Q: The target is a DUF7716 domain-containing protein from Ruminococcus, possibly just one domain of it: MLKDRILTFEELIKELLSVYNDDGEIVDDGWTVYYKDVKKIKKTTECCISDSIIVTDDDEEVYPSFAVQNDMDSYVTDEIIVDVITEYLMEKSKPTVNQLIDAINYYLENDCFIYVEADDNAYKKPQIVIEKEITDKRVLMKIRKAFSLEIPLGEFVEQTRNIPYIIDVKLTLPEAKRIVKNNELKDYVTVKF

The starting binder is a nanobody: QVQLQESGGGLVQAGGSLRLSCAASGTSIILYWMGWYRQAPGKERELVAGINPINIPNYADSVKSRFTISRDNAKNTVYLQMNSLKPEDTAVYYCAAASVDDSDRYYWGQGTQVTVSS

Backbone model:
């Protein structure tokens, strides 16, 4: 993401949509969107992309100098804004910029994703898949813990001998990919759709 | 203004496969929803498959698991891979595009005929 320049939220949304890869991800991380506090974000609301917020030992938030210089005292993290856009587009195939901004506002106000009535067209939900047999039981325990699986470990070991094994959890695509990354499971678990 | 040109249609036996292409020009399709519609004689045009700007596909129930939509933004092209074709898939297939700025406006290609013989 190109940092430290003034955008509108319309321009921001279009840039974010343009940098998704073929797997439906924005792989560039470690950035945050800053804007001046408003009741509702609009297409014309000015913002910038800069480095992630720093939280001191005293729990104080330190804004990047570019945000401070431009009176930008509110933020939304890369994780949140990407998750909101991605989750919305899992359910609604033909987005508008205003609909995506409404989804962002809803999340910021309610700390949850906006309800979207799914399109009548069938989407495949993302699948979380073990594609190769895993013989190391410590890896299987790690997967079980990482996805909070309720299945007993012995049963999980037995079932994962049958490849491909689909991990049946109610996670969004971004949530599933973050679990794989944060637990170093990329060699064992594939998230696909 | 985006212009769309379909290709890859033709005659194929039931159970066969075809790959349709939709080449776009005039603008990049990166911020576009892209889709394939079909229309059989005497029937309404129906959505077959769509793919949104973040590459999430959707399919009509009648083609689910048999058809695959994909996009190649570098080539400004959208594809429809059609497998296990049935006589009921016989139609003119149209490429469609809608921008995130104005998803109420669709841009259409001229169509390509697909005929599946029994």
């Amino acid at each position: 993401m190109l940092k430290d320049r003034i955008l509108t939220f319309e321009e921001l949304i279009k840039e974010l949509l343009s940098v998704y890869n073929d797997d439906g991800e924005i792989v560039d991380d470690g950035w945050t969107v800053y804007y001046k506090d408003v009741k509702k974000i609009k297409k014309t609301t000015e913002c910038c992309i800069s480095d992630s917020i720093i939280v001191t030992d005293d729990d104080e938030e330190v804004y990047p100098s570019f945000a401070v210089q431009n009176d930008m005292d509110s933020y939304v993290t890369d994780e949140i804004i990407v998750d909101v856009i991605t989750e919305y587009l899992m359910e609604k195939s033909k987005p508008t910029v205003n609909q995506l901004i409404d989804a962002i506002n809803y999340y910021l106000e309610n700390d949850c994703f906006i309800y979207v009535e799914a399109d009548d067209n069938a989407y495949k939900k993302p699948q979380i898949v073990i594609e190769k047999e895993i013989t190391d039981k410590r890896v299987l325990m790690k997967i079980r813990k990482a996805f909070s699986l309720e299945i007993p470990l012995g049963e999980f070991v037995e079932q994962t001998r049958n490849i491909p094994y689909i991990i049946d959890v109610k996670l969004t695509l971004p949530e599933a990919k973050r679990i794989v990354k944060n637990n170093e499971l990329k060699d064992y678990v594939t998230v696909k759709f | 203004q985006v212009q769309l040109q379909e290709s890859g249609g033709g005659l194929v036996q039931a159970g066969g496969s075809l790959r349709l292409s939709c080449a776009a020009s005039g603008t990049s399709i990166i911020l576009y929803w892209m889709g394939w519609y079909r229309q059989a004689p005497g029937k309404e045009r129906e959505l077959v498959a769509g793919i949104n700007p973040i590459n999430i596909p959707n399919y009509a129930d009648s083609v689910k698991s048999r058809f695959t939509i994909s996009r190649d933004n570098a080539k400004n092209t959208v594809y429809l891979q059609m497998n296990s074709l049935k006589p009921e898939d016989t139609a003119v297939y149209y490429c469609a595009a809608a921008s995130v700025d104005d998803s109420d406006r669709y841009y259409w290609g001229q169509g390509t005929q697909v005929t599946v013989s029994s």

With each chain numbered sequentially, not by an antibody scheme, how does the nanobody sit?

A: Every structure and outcome here is a prediction, not a measurement. In CDR1, I30 and L31 lie against the target helix carrying K14, L17 and S18, while W33 meets target S93 and K94. CDR2, from N52 to N58, spreads over target residues including Y20, L89, M90, Y123 and F193. In CDR3, V100 meets target V97, D101 forms a salt bridge with target K14, and Y106 hydrogen-bonds to target K94.

Q: This design is our first baseline. Does W33N hurt or help binding?

A: It is predicted to hurt badly. The CDR1 tryptophan rests against target S93 and K94, and with asparagine the binder cannot be placed reliably. A small amide probably cannot replace that broad ring.

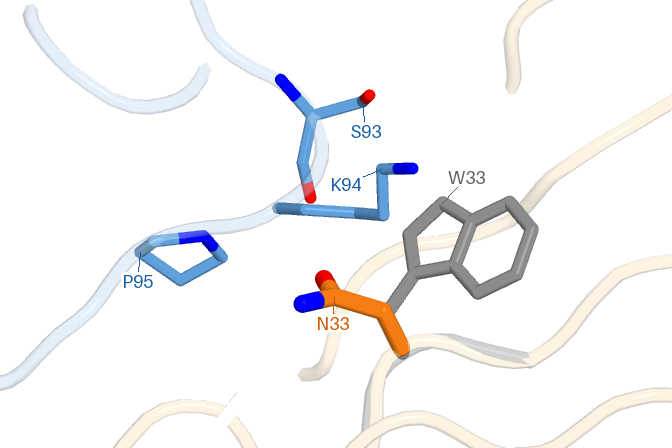
W33N overlaid on the earlier pose near target S93, K94 and P95, with the old side chain gray, the new one orange and target residues blue. Dashes in these pictures mark polar contacts in a single prediction; the description keeps to bonds found in a majority of the models.

Q: Do Y59F and S103W together improve or worsen binding?

A: They improve predicted binding, and both enter the baseline. Position 59 in CDR2 only grazes target N121 either way. In CDR3, serine merely brushes the target's K94–T96 loop, whereas W103 lies against K94 and P95 and hydrogen-bonds to their backbone. Binder V100 loses its hold on target V97. The tryptophan is the likelier contributor, though neither substitution is tested alone.

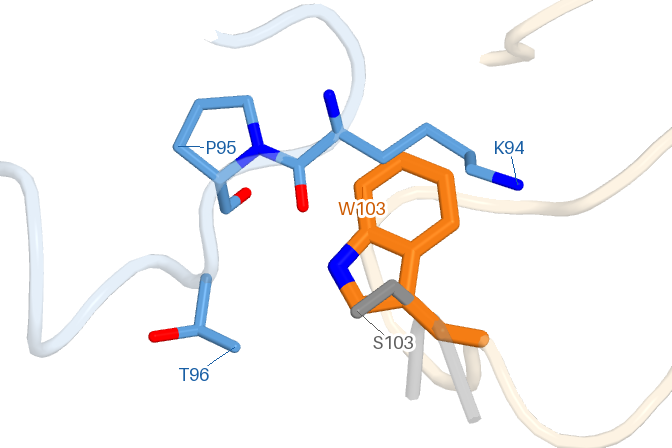
S103W beside target K94, P95 and T96.

Q: What would you anticipate from N52A with W103Q?

A: A steep predicted decline. Alanine in CDR2 cannot make the hydrogen bond from N52 to the backbone of target L89, and Q103 lets go of the target loop. Binder V100 regains target V97, evidently without compensating. Either loss could be responsible.

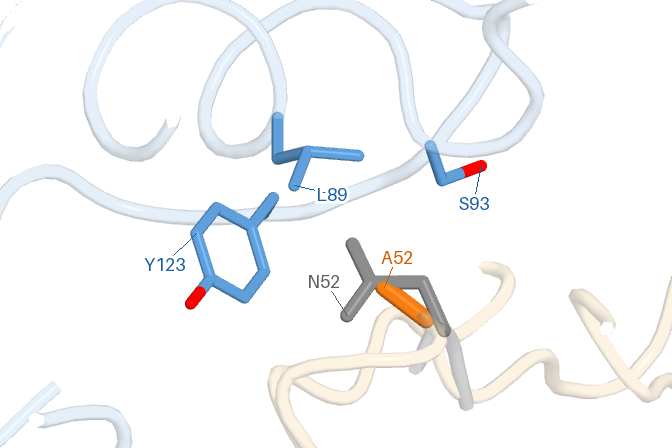
N52A near target L89, S93 and Y123.

Q: Rank P57S with N58V against the baseline.

A: The baseline is predicted to bind far more strongly. Its CDR2 proline now rests against target Y123, which serine only skims. V58 gains contact with that tyrosine, so the loss of proline's rigidity may matter more, but this step cannot separate them.

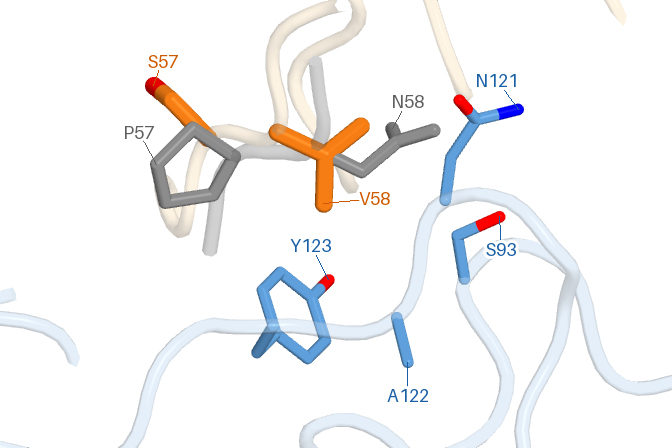
N58V and P57S near target S93, N121, A122 and Y123.

Q: Do I56K and D101Y weaken or strengthen the grip?

A: They greatly weaken the modelled grip, leaving no dependable placement. Lysine brings a charge where I56 meets the hydrophobic target residues M90 and F193, and tyrosine removes the salt bridge from D101 to target K14. Either could be costly.

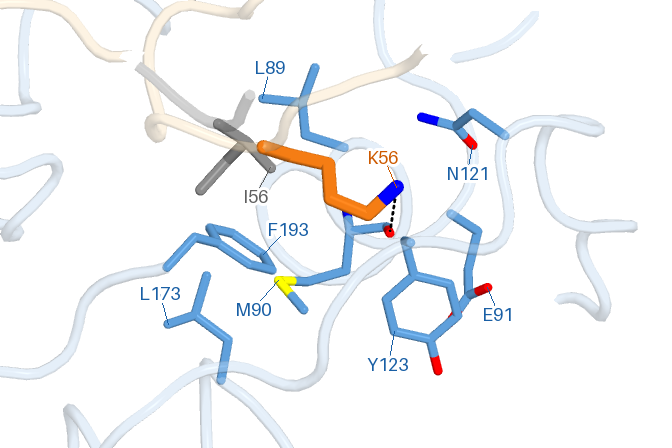
I56K near target L89, M90, Y123, L173 and F193.

Q: Weaker or stronger with S28T?

A: Neither; predicted binding is about the same, so the baseline keeps serine. This CDR1 position makes no lasting contact with either side chain.

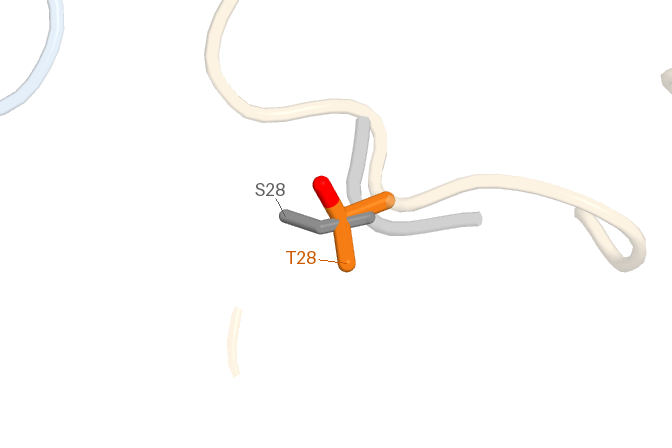
S28T, with no target residue close enough to draw.

Q: Does the pair P57T and W103T hurt or help?

A: It hurts severely in the prediction. T57 leaves target Y123, and T103 leaves target K94 and P95. Threonine has neither proline's rigidity nor tryptophan's reach, and the blame cannot be divided.

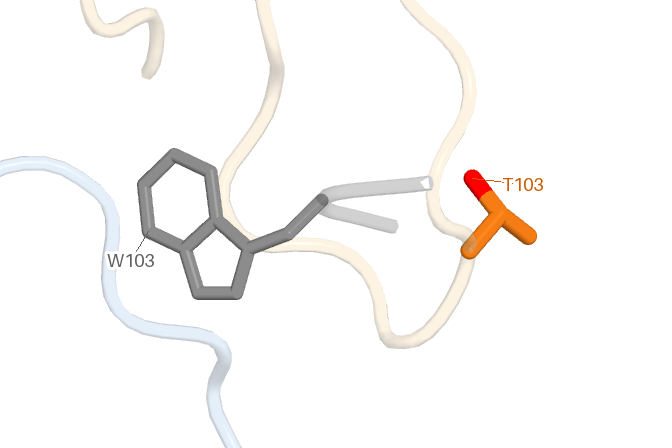
W103T, with the old binder overlaid on the new pose and no target residue close enough to draw.

Q: Does Y106F improve or worsen binding?

A: It worsens predicted binding. The CDR3 ring still touches target K94, but the hydrogen bond disappears with the hydroxyl, suggesting that this bond is useful.

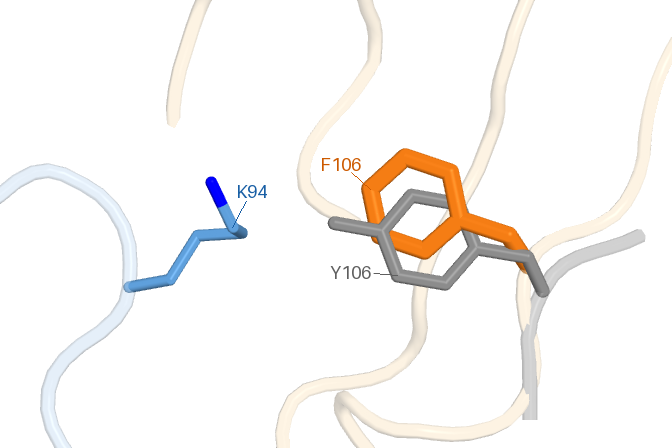
Y106F beside target K94.

Q: What outcome would you expect from L31Q?

A: A large computed decline. Leucine nestles against target K14, L17 and S18. Glutamine keeps S18 and gains a hydrogen bond to the K14 backbone, but gives up L17, and CDR2 contacts shift. This helix face seems to prefer hydrophobic cover to an extra polar bond.

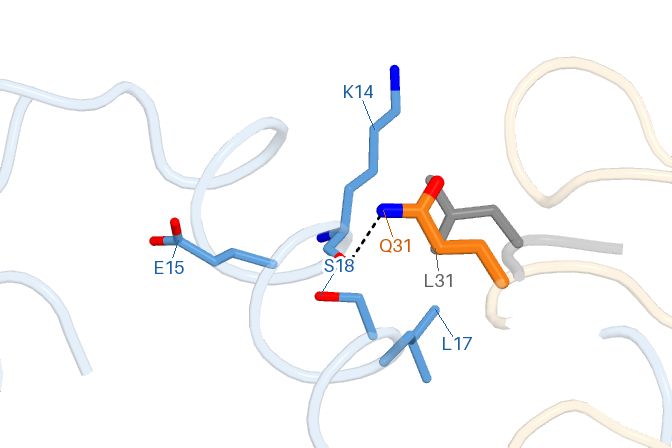
L31Q near target K14, E15, L17 and S18.

Q: Which binds more strongly, P57N or the baseline?

A: The baseline, by a wide predicted margin. Asparagine only brushes target Y123, K124 and F193. This lone substitution shows that position 57 matters in itself, perhaps because proline shapes CDR2.

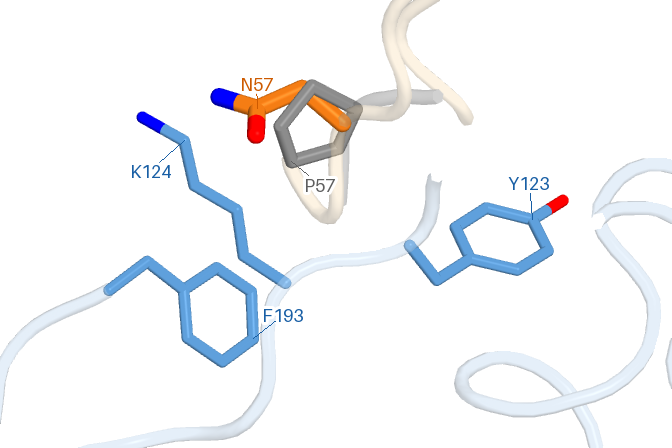
P57N near target Y123, K124 and F193.

Q: Does P57V weaken or strengthen the grip?

A: It sharply weakens the predicted grip. Valine hardly reaches target Y123, and binder L31 loses target S18. Hydrophobicity alone seems insufficient, which fits a role for proline's constrained backbone.

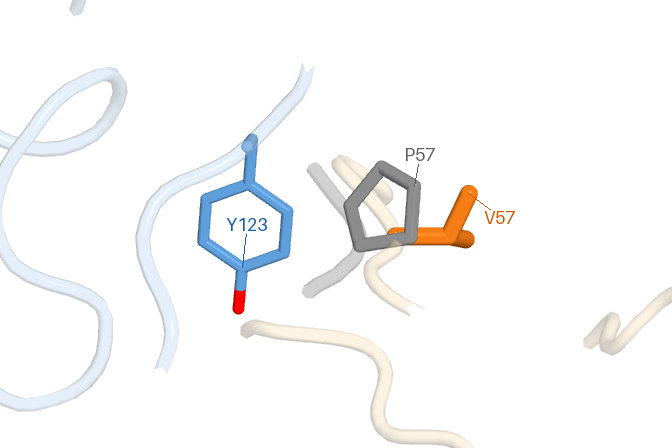
P57V beside target Y123.

Q: Weaker or stronger with P57W and D101E?

A: Much weaker, as modelled. Despite its size, W57 makes only glancing contact with target Y123. E101 keeps both the salt bridge to target K14 and the unfavorable proximity to target E10. Earlier steps make losing proline the main suspect, though glutamate is not cleared.

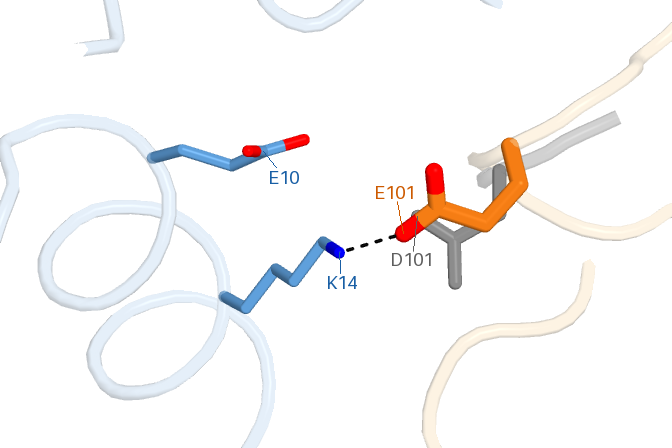
D101E near target E10 and K14.

Q: Do L31M and I54L hurt or help?

A: They are predicted to hurt greatly, and no reliable complex emerges. In the baseline, L31 covers the target's K14–S18 stretch, and I54 in CDR2 fits against target Y20, T86 and L89. Both replacements stay hydrophobic, so shape may matter at either site.

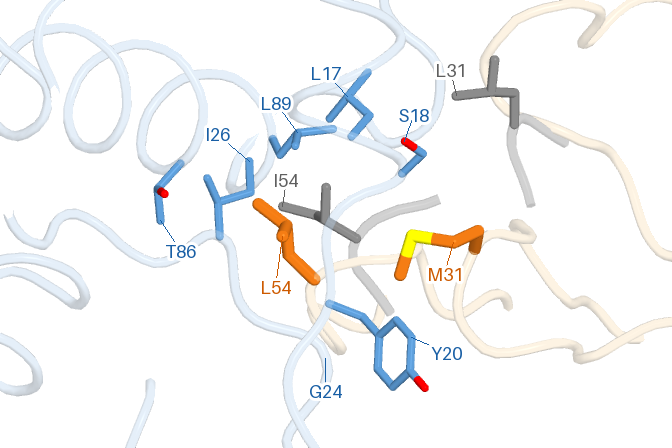
I54L and L31M near target L17, S18, Y20, T86 and L89.

Q: Does I30M with F59M improve or worsen binding?

A: It worsens it in the model. M30 touches target S18 just as isoleucine does, while M59 loses a faint contact with target N121. Such small changes do not explain the decline.

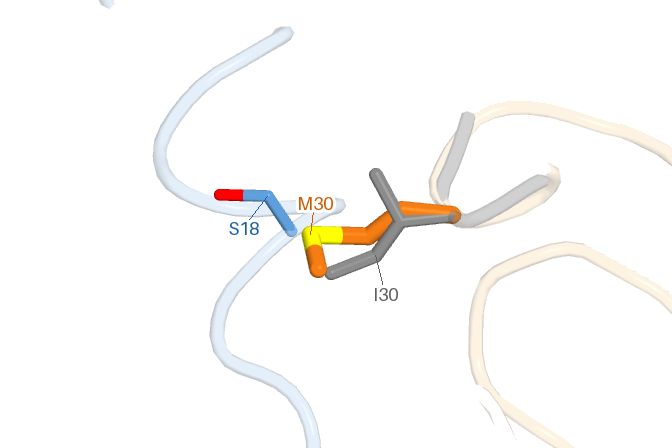
I30M beside target S18.

Q: What would you anticipate from I54L with V100I?

A: A large predicted drop. L54 keeps target Y20, T86 and L89, and I100 settles against target K14 and V97, though binder N55 loses target D22. The contacts offer little explanation. I54L features in both this drop and an earlier one, but never alone.

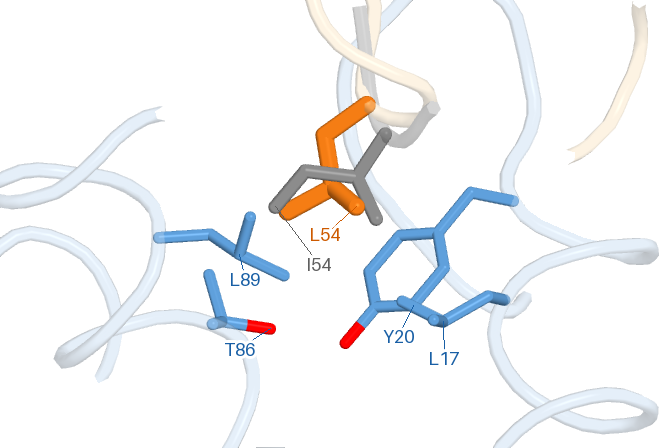
I54L near target L17, Y20, T86 and L89.

Q: How does I56M rank against the baseline?

A: The baseline is predicted to be stronger. Methionine keeps target M90 and F193, adds G24, Y123 and L173, and forms a backbone hydrogen bond to Y123, while binder L31 loses target S18. Wider contact need not be better; the flexible side chain may fit less snugly than branched isoleucine.

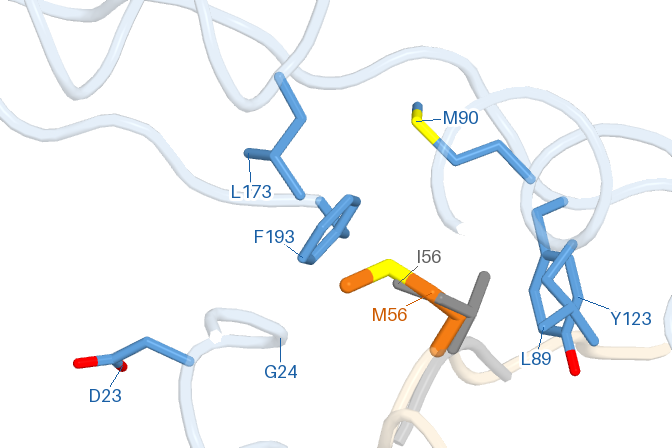
I56M near target G24, M90, Y123, L173 and F193.

Q: Does N55Y weaken or strengthen the grip?

A: It strengthens the predicted grip and joins the baseline. The CDR2 asparagine hydrogen-bonds to the backbone of target N21 and touches D22. Tyrosine gives up that bond but lies along target Y20, N21 and D22, and binder V100 gains contact with target K14. Broader cover of this loop plausibly outweighs the lost bond.

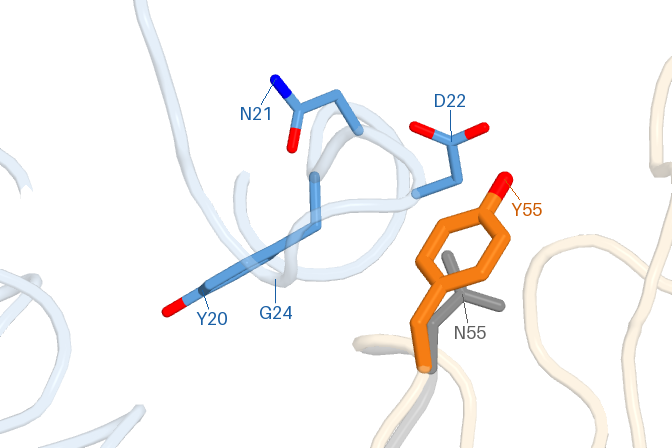
N55Y near target Y20, N21, D22 and G24.

Q: Which design is best overall?

A: The one carrying N55Y, Y59F and S103W, which has a confidently modelled interface and is predicted to bind far better than the start: QVQLQESGGGLVQAGGSLRLSCAASGTSIILYWMGWYRQAPGKERELVAGINPIYIPNFADSVKSRFTISRDNAKNTVYLQMNSLKPEDTAVYYCAAASVDDWDRYYWGQGTQVTVSS

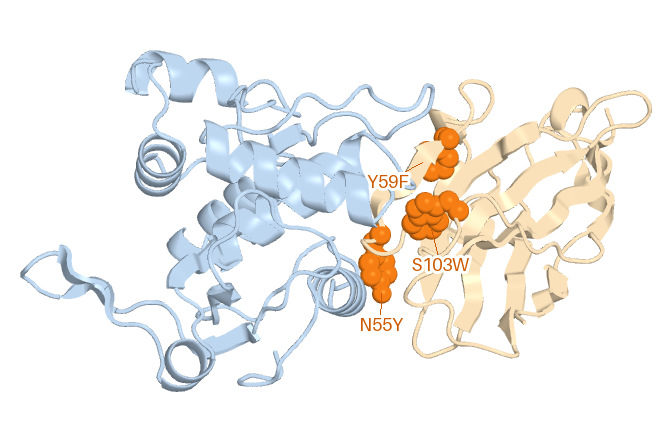
The whole final complex, with the target pale blue, the binder pale orange and side chains that differ from the start as orange spheres.

Q: What does this target want from a binder?

A: The predictions favor aromatic side chains against its loops: Y55 along target Y20–D22, and W33 and Y106 at target K94, with the Y106 hydroxyl intact. They also favor branched hydrophobic residues, with L31 on the helix around target L17 and I56 against target M90 and F193. P57 appears important, probably for loop shape.

W103 against target K94–T96, N52 bonding to the target L89 backbone, I54 beside target Y20 and D101 paired with target K14 also look worth keeping, though they change only in combinations. The predictions argue against replacing proline 57, shrinking W33, making position 31 polar, or assuming that a similar hydrophobic residue or extra contacts will improve the fit.